# Mutating a minibinder against a YbaK domain protein

The binder covered a surface of strands, loops and short helical stretches on a YbaK/aminoacyl-tRNA synthetase-associated domain-containing protein from Burkholderiaceae. This surface combined basic side chains, hydrophobic patches and exposed backbone.

Target sequence: MLKLLEKREIPFSCEEHDPVLNMSESGMLTLSVVGARCKNLLLQDKKGHYFLIVTSATKSLDLAGIAEAIGSKRLSFASADTLFALLGIRTGALSPLALVNDEAKSVQLVFDDELGREGCFLFHPLENNASVSLSRSALDTFLRNIDHPASWLPLAARKSD

Starting design, a helical minibinder of 63 residues: DIIDEVRSRLSDYQRNAFEDALYDAEDEEEYAGALANITGLPPEEIKEYAKRLAKEMKRRRAQ

Structure prediction before any mutation:
């Protein structure tokens, strides 16, 4: 992923902290993570349509309300096998960057409209031990480069009660 | 309590996504899909948690 972003001249920052966080490296470790933390969910409908839903990590979603907003009756989470078959992702590393692997364009990308107010986003670069910071313009450039446009919709929030 | 056990395996961000699934999922397959989306847990642990979650949430909805 990172080599692709560099080759396409897409600006990014990357933070890595997996085995370098052990105590022998503690004096050199400075972790800086800049951007909105996102929740990424691969959902499907009964007709076999797939949706990658992206929202704030702290937002409580109403999945029934999201199904209404996208014109579906009911959405359910895609299986681990589906995540791997469509996006080449093992569990824990799902992000919009995985759409580079959706050659058939079978996944519809849906961003929560509220994320449009964020300057930068944090996503996994297909690895769960790193995070990439992308500006809104860098994200838009990436999506154009892979020919995978996003829909931006108001996503329903679940009531706190 | 299975719900608290699952929560204890999750980061703060994963817990928020888990709460979305807990509220909306209806059966074992949907819980398994949700955990696969949210976590990096081994498939066998996901299957075991999904089975226990489905039983517990069915019990709670019947009350």
């Amino acid at each position: 992923m990172l080599k692709l972003l560099e080759k396409r001249e897409i600006p990014f920052s990357c933070e890595e902290h997996d085995p370098v966080l052990n105590m022998s490296e503690s004096g050199m470790l400075t972790l800086s993570v800049v951007g909105a933390r996102c929740k990424n969910l691969l959902l499907q409908d009964k007709k076999g349509h797939y949706f990658l839903i992206v929202t704030s990590a702290t937002k409580s979603l109403d999945l029934a309300g999201i199904a209404e907003a996208i014109g579906s009756k009911r959405l359910s989470f895609a299986s681990a096998d589906t995540l791997f078959a469509l996006l080449g992702i093992r569990t824990g590393a799902l992000s919009p960057l995985a759409l580079v692997n959706d050659e058939a364009k079978s996944v519809q990308l849906v961003f929560d409209d509220e994320l449009g107010r964020e300057g930068c986003f944090l996503f996994h670069p297909l690895e769960n031990n790193a995070s990439v910071s992308l500006s809104r313009s860098a994200l838009d450039t990436f999506l154009r480069n892979i020919d995978h446009p996003a829909s931006w919709l108001p996503l329903a929030a679940r009531k706190s009660d | 309590d299975i719900i608290d056990e699952v929560r204890s395996r999750l980061s703060d961000y994963q817990r928020n996504a888990f709460e979305d699934a807990l509220y909306d999922a209806e059966d074992e397959e949907e819980y398994a899909g949700a955990l696969a989306n949210i976590t990096g847990l081994p498939p066998e642990e996901i299957k075991e948690y999904a089975k226990r979650l489905a039983k517990e949430m069915k019990r709670r909805r019947a009350q």

Every structure and every effect on binding came from computational prediction, and none was measured. Each candidate was made from, and compared with, the best design so far, called the working design. All mutations were in the binder.

## Helices 2 and 3 around target F77

The first candidate combined A17W, E30L and A36M. Binder A17 had rested against target K39 and binder A36 against target A80, while E30 had formed a salt bridge with target R74 and touched S76. The predicted affinity conferred by these mutations trailed that of the working design by a wide margin. No reliable pose emerged. Crowding at either alanine site or loss of the salt bridge could have been responsible.

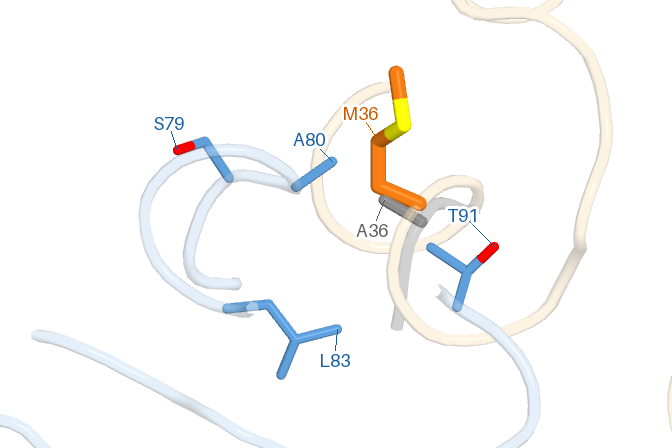
A36M is shown with the old side chain in gray, the new one in orange, and target S79, A80, L83 and T91 in blue. Only one of the repeated predictions is pictured each time, with dashes for its possible hydrogen bonds; a bond that most other predictions lack is treated as absent in the text.

The next candidate carried D20A, E26Y and N37V. Binder D20 had paired with target K39 and R158, E26 with target R74, and N37 had hydrogen-bonded to the target backbone at L42 and A78. What these mutations produced was much weaker predicted binding. The binder could not be placed with confidence, plausibly because several polar anchors disappeared together.

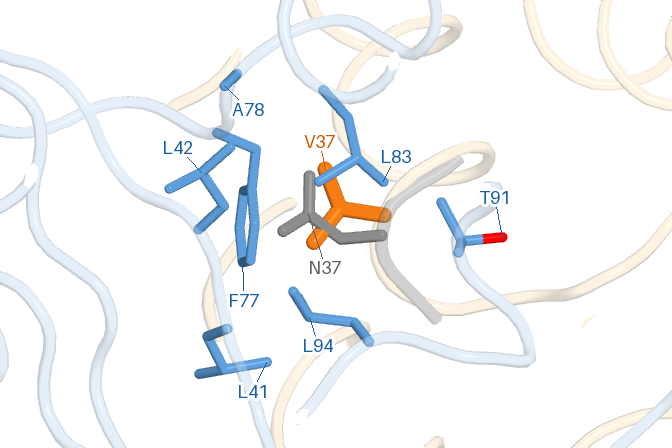
N37V is shown among target L41, L42, F77, A78, L83 and L94.

N37E alone replaced the same asparagine, which had also lain against target F77. With this mutation, the modelled affinity fell. The glutamate kept the bond to target L42 and touched L42 and F77, but lost the bond to A78. A carboxylate cannot donate hydrogen bonds as an amide does, and its charge probably suited these hydrophobic surroundings poorly.

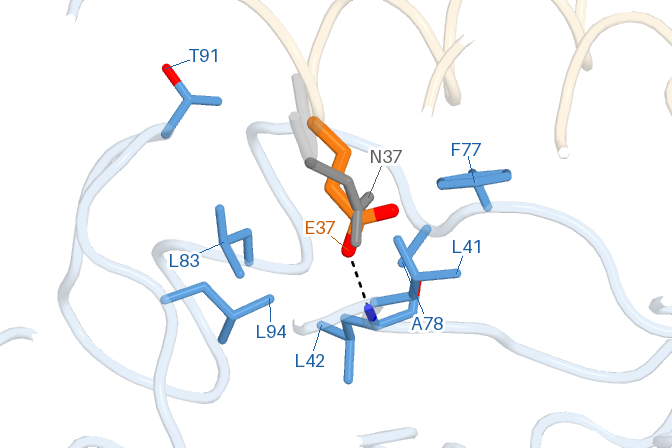
N37E is shown beside target L41, L42, F77 and A78.

E30F put an aromatic ring where the glutamate had met target R74 and S76. The computed affinity it conferred trailed that of the working design. The pose was too uncertain to assign contacts, but the result suggested that a ring could not replace the glutamate's polar interactions.

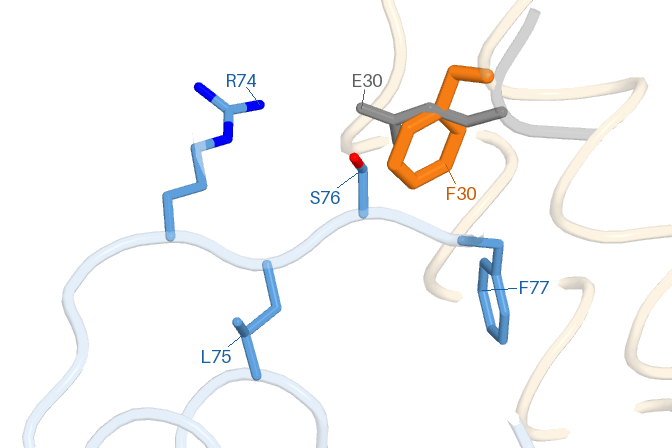
E30F is shown with target R74, L75, S76 and F77.

A21M lengthened a helix 2 residue that sat against target F77. What it produced was weaker predicted binding. The methionine still touched only F77, while binder T39 lost its backbone hydrogen bond to target T91. The extra bulk may have disturbed the seating of the binder.

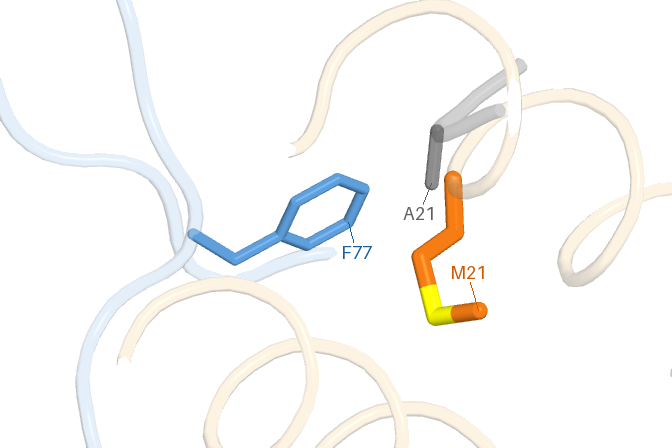
A21M is shown next to target F77.

## Target L63 and the leucines around target L42

D24Y replaced an aspartate that had touched target L63 and held R74 through a salt bridge and a backbone hydrogen bond. With this mutation, the predicted affinity rose, and the candidate became the working design. The tyrosine hydrogen-bonded to the backbone of target L61 and L63 and lay against D62, L63 and R158. Binder E29 also reached target S79, although N37 lost its contacts with target F77 and A78. The ring's broad packing and the new backbone bonds apparently outweighed the lost salt bridge.

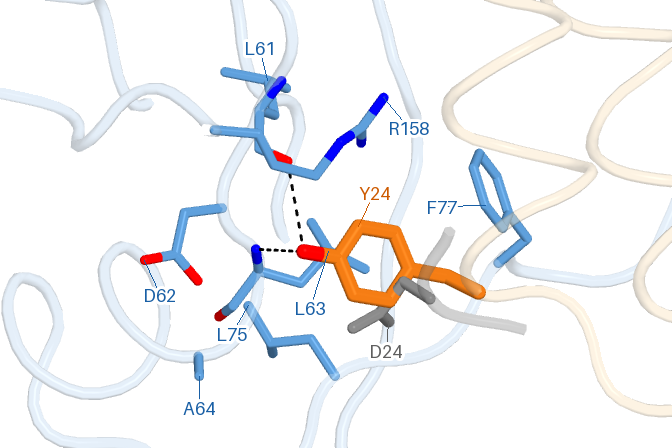
D24Y is shown with target L61, D62, L63 and R158.

N37M replaced an asparagine that now touched target L41 and L94 and bonded to the backbone of L42. The predicted affinity it conferred far exceeded that of the working design, and the mutation was carried forward. The methionine gave up the hydrogen bond but settled among target L41, L42, A78, L83 and L94. A flexible, nonpolar chain probably filled this leucine-lined pocket better than either asparagine or glutamate.

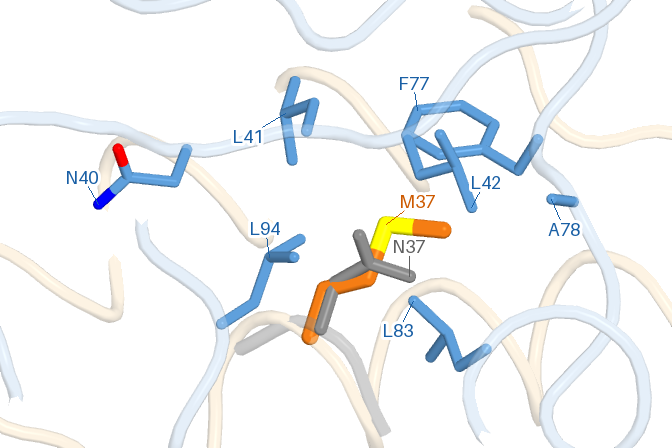
N37M is shown among target L41, L42, A78, L83 and L94.

Y24R, E26K and L41M were then combined. Binder Y24 had contacted target D62, L63 and R158, E26 had paired with target R74, and binder L41 had touched target L21 and bonded through its backbone to T91. What the combination produced was weaker modelled binding. R24 still touched target L63, but both new basic residues lay close to target R74, and M41 lost target L21. Charge repulsion was a likely contributor, though no mutation was tested separately.

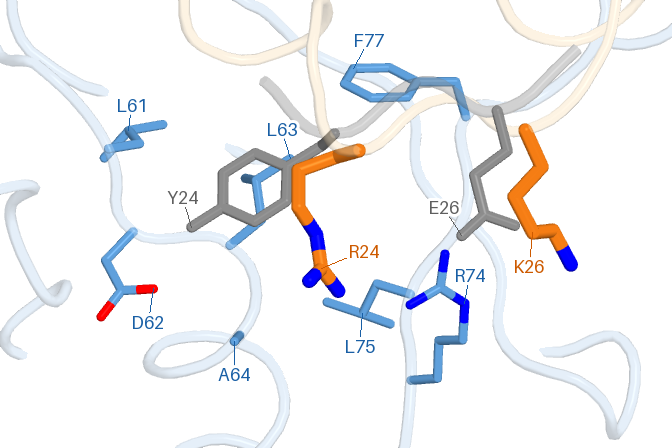
Y24R and E26K are shown with target D62, L63, R74 and F77.

Y24Q exchanged the ring that lay on target D62, L63 and R158 for a neutral amide. With the binder so modified, its computed affinity fell. The glutamine touched target L63 and F77 and made hydrogen bonds with R74 and L75, but no longer reached D62 or R158. Since no charge had been added, the tyrosine's own contacts appeared to matter.

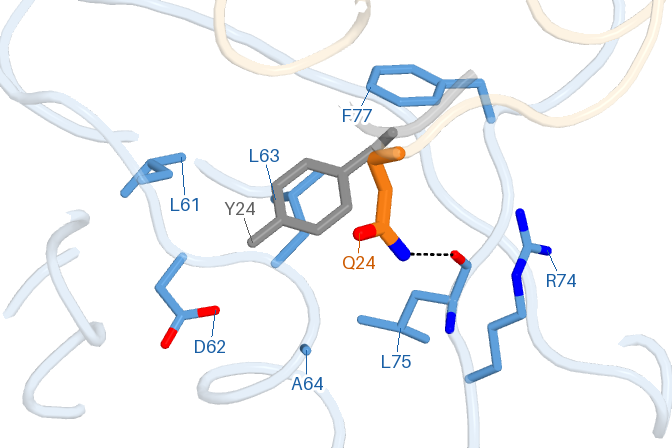
Y24Q is shown with target D62, L63, R74, L75 and F77.

## The start of helix 2 and the contact with target S76

Another candidate carried L10Y, N16D and E30I. Binder L10 had grazed target M23, N16 had hydrogen-bonded to target K39 and T58, and E30 now lay on target S76 and F77, bonding to the latter's backbone. The predicted affinity conferred by this set lagged far behind that of the working design. The binder shifted on the target, D16 and I30 made none of the former hydrogen bonds, and Y10 only brushed target G27. The lost bonds offered a plausible explanation, although their shares could not be separated.

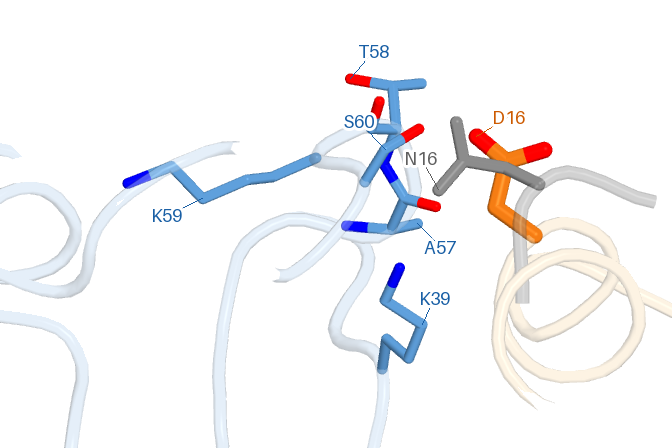
N16D is shown with target K39, A57, T58 and S60.

E30V changed only the glutamate at target S76 and F77. What it produced was weaker predicted binding. The valine stayed against target F77 but lost the backbone bond and the contact with S76, and binder E29 came near the like-charged target D81. Together with E30F, this suggested that the position needed a side chain capable of polar contacts.

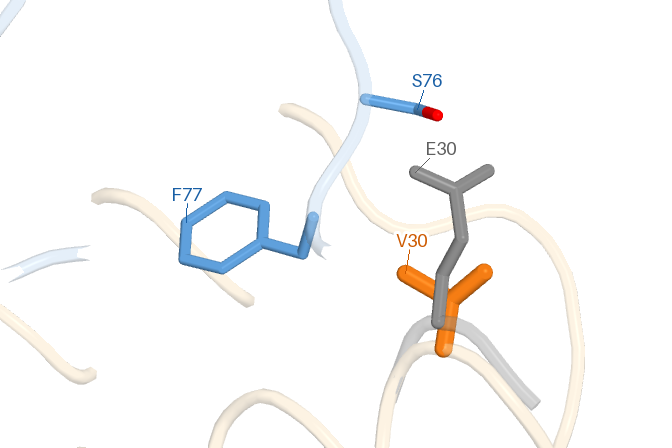
E30V is shown beside target S76 and F77.

L10R, Y13A and L41E came next. Binder Y13 had spread over target M28, R37, A57 and T58, while L10 had skimmed target M23 and binder L41 had touched target L21. With these mutations, the modelled affinity fell. A13 retained only target A57, E41 lost target L21, and R10 made only glancing contacts. Reduced packing at positions 13 and 41 may have contributed.

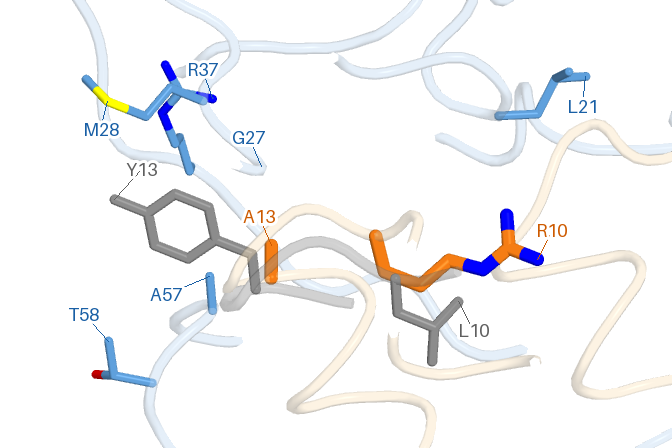
Y13A and L10R are shown with target L21, G27, M28, R37, A57 and T58.

## The loops and rim of the interface

S11P, G40F and K47R were introduced together. Binder S11 had touched target M23, G40 had lain loosely near target V20, L21, T91, G92 and N128, and K47 had made no lasting contact. The predicted affinity they conferred exceeded that of the working design, and all three were kept. F40 nestled against target V20, G92, A93, H124, E127 and N128. P11 met target V20, neighbouring binder D12 gained a backbone hydrogen bond with target G27, and R47 remained without a steady partner. The ring may have filled space that glycine left empty, and proline may have stiffened its loop, but neither effect was isolated.

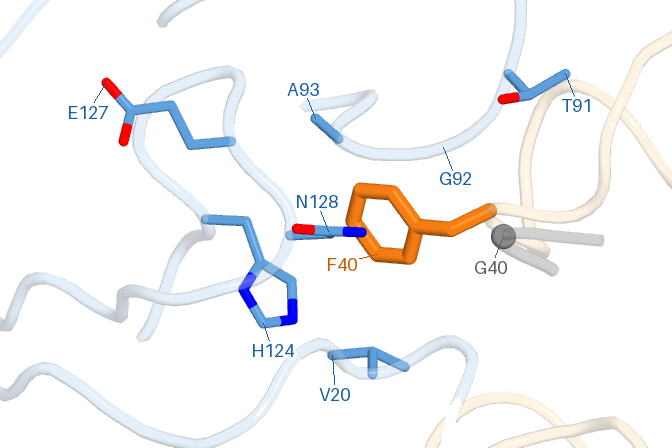
G40F is shown among target V20, G92, A93, H124, E127 and N128.

The following candidate combined L10Y, Y24K and L41R. Binder L10 had brushed target G27, Y24 had bonded to the backbone of target L61 and L63, and binder L41 had rested on target L21. What these mutations produced was much weaker computed binding. No dependable pose was found. The result agreed with earlier replacements of Y24, although the other mutations could also have contributed.

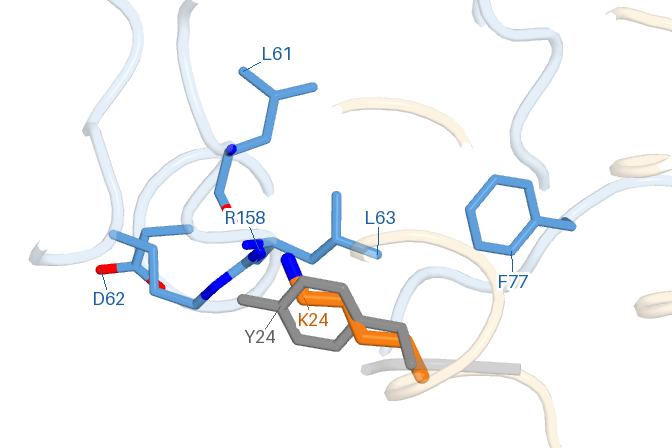
Y24K, laid onto the earlier design's pose, is shown with target L61, D62, L63, F77 and R158.

E29Q removed the charge from a helix 3 residue that touched target S79. With this mutation, the predicted affinity held roughly steady, and the working design was retained. The glutamine only grazed target A78, S79 and A80, suggesting that the charge at this edge mattered little.

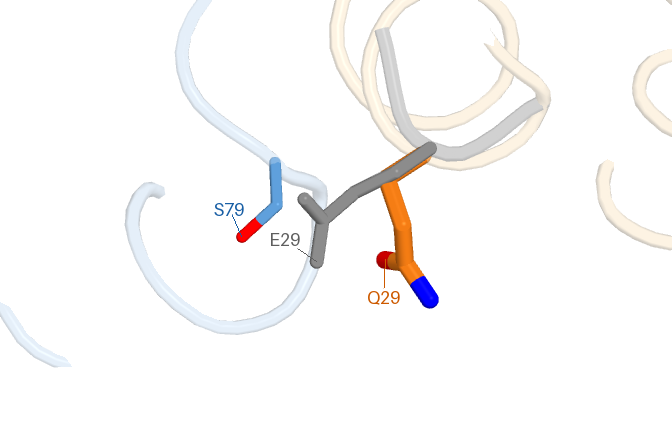
E29Q is shown next to target S79.

P43R replaced a helix 4 proline that lay against target T91. The modelled affinity it conferred about equalled that of the working design, and it was not adopted. The arginine formed a salt bridge with target D81 but also approached target R90, so attraction and repulsion may have cancelled.

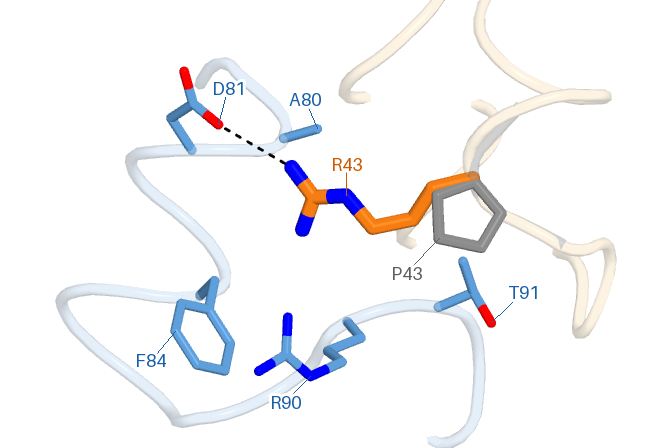
P43R is shown with target D81, F84, R90 and T91.

P42L altered a loop proline in light contact with target L21 and T91. What it produced was essentially unaltered predicted binding, and the proline stayed. The leucine merely brushed target T91, probably too peripheral a contact to add useful packing.

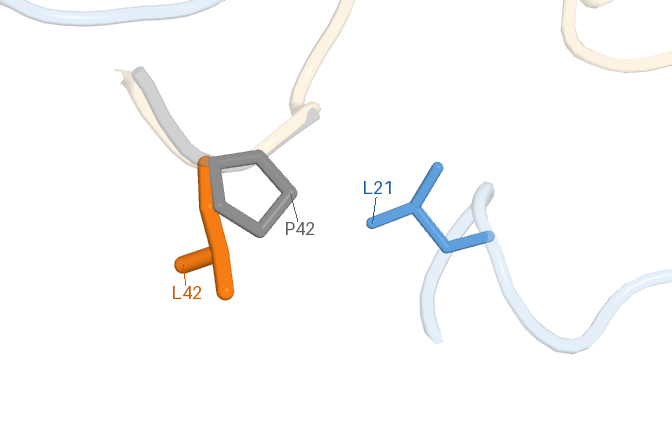
P42L is shown near target L21.

## The whole interface

The best design overall carried S11P, D24Y, N37M, G40F and K47R. It was predicted to bind far better than the starting design, and its interface was modelled with confidence.

Final sequence: DIIDEVRSRLPDYQRNAFEDALYYAEDEEEYAGALAMITFLPPEEIREYAKRLAKEMKRRRAQ

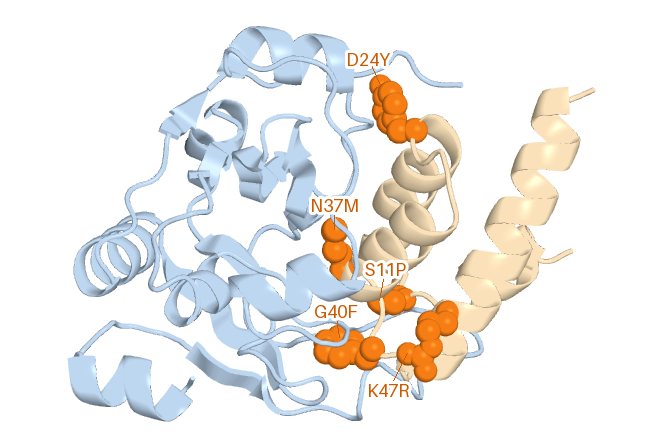
The final complex is shown with the target in pale blue, the binder in pale orange, and the side chains that differ from the start as orange spheres.

The predictions most clearly favored methionine at binder position 37, reaching into the target's leucine-lined pocket, and tyrosine at 24, combining packing with hydrogen bonds to the backbone of target L61 and L63. They also favored keeping glutamate at 30 and a small alanine at 21, both beside target F77. Support for phenylalanine at 40 and proline at 11 came only from combined mutations. The same was true for retaining the binder's aromatic Y13, hydrogen-bonding N16 and nonpolar L41, and its acidic D20 and E26 opposite target K39, R158 and R74.

The predictions disfavored an acidic residue at binder position 37, nonpolar replacements at 30, added bulk at 21 and loss of the ring at 24, and less directly, positive charge near target R74. Binder positions 29, 42 and 43 tolerated the substitutions tried but gained nothing from them.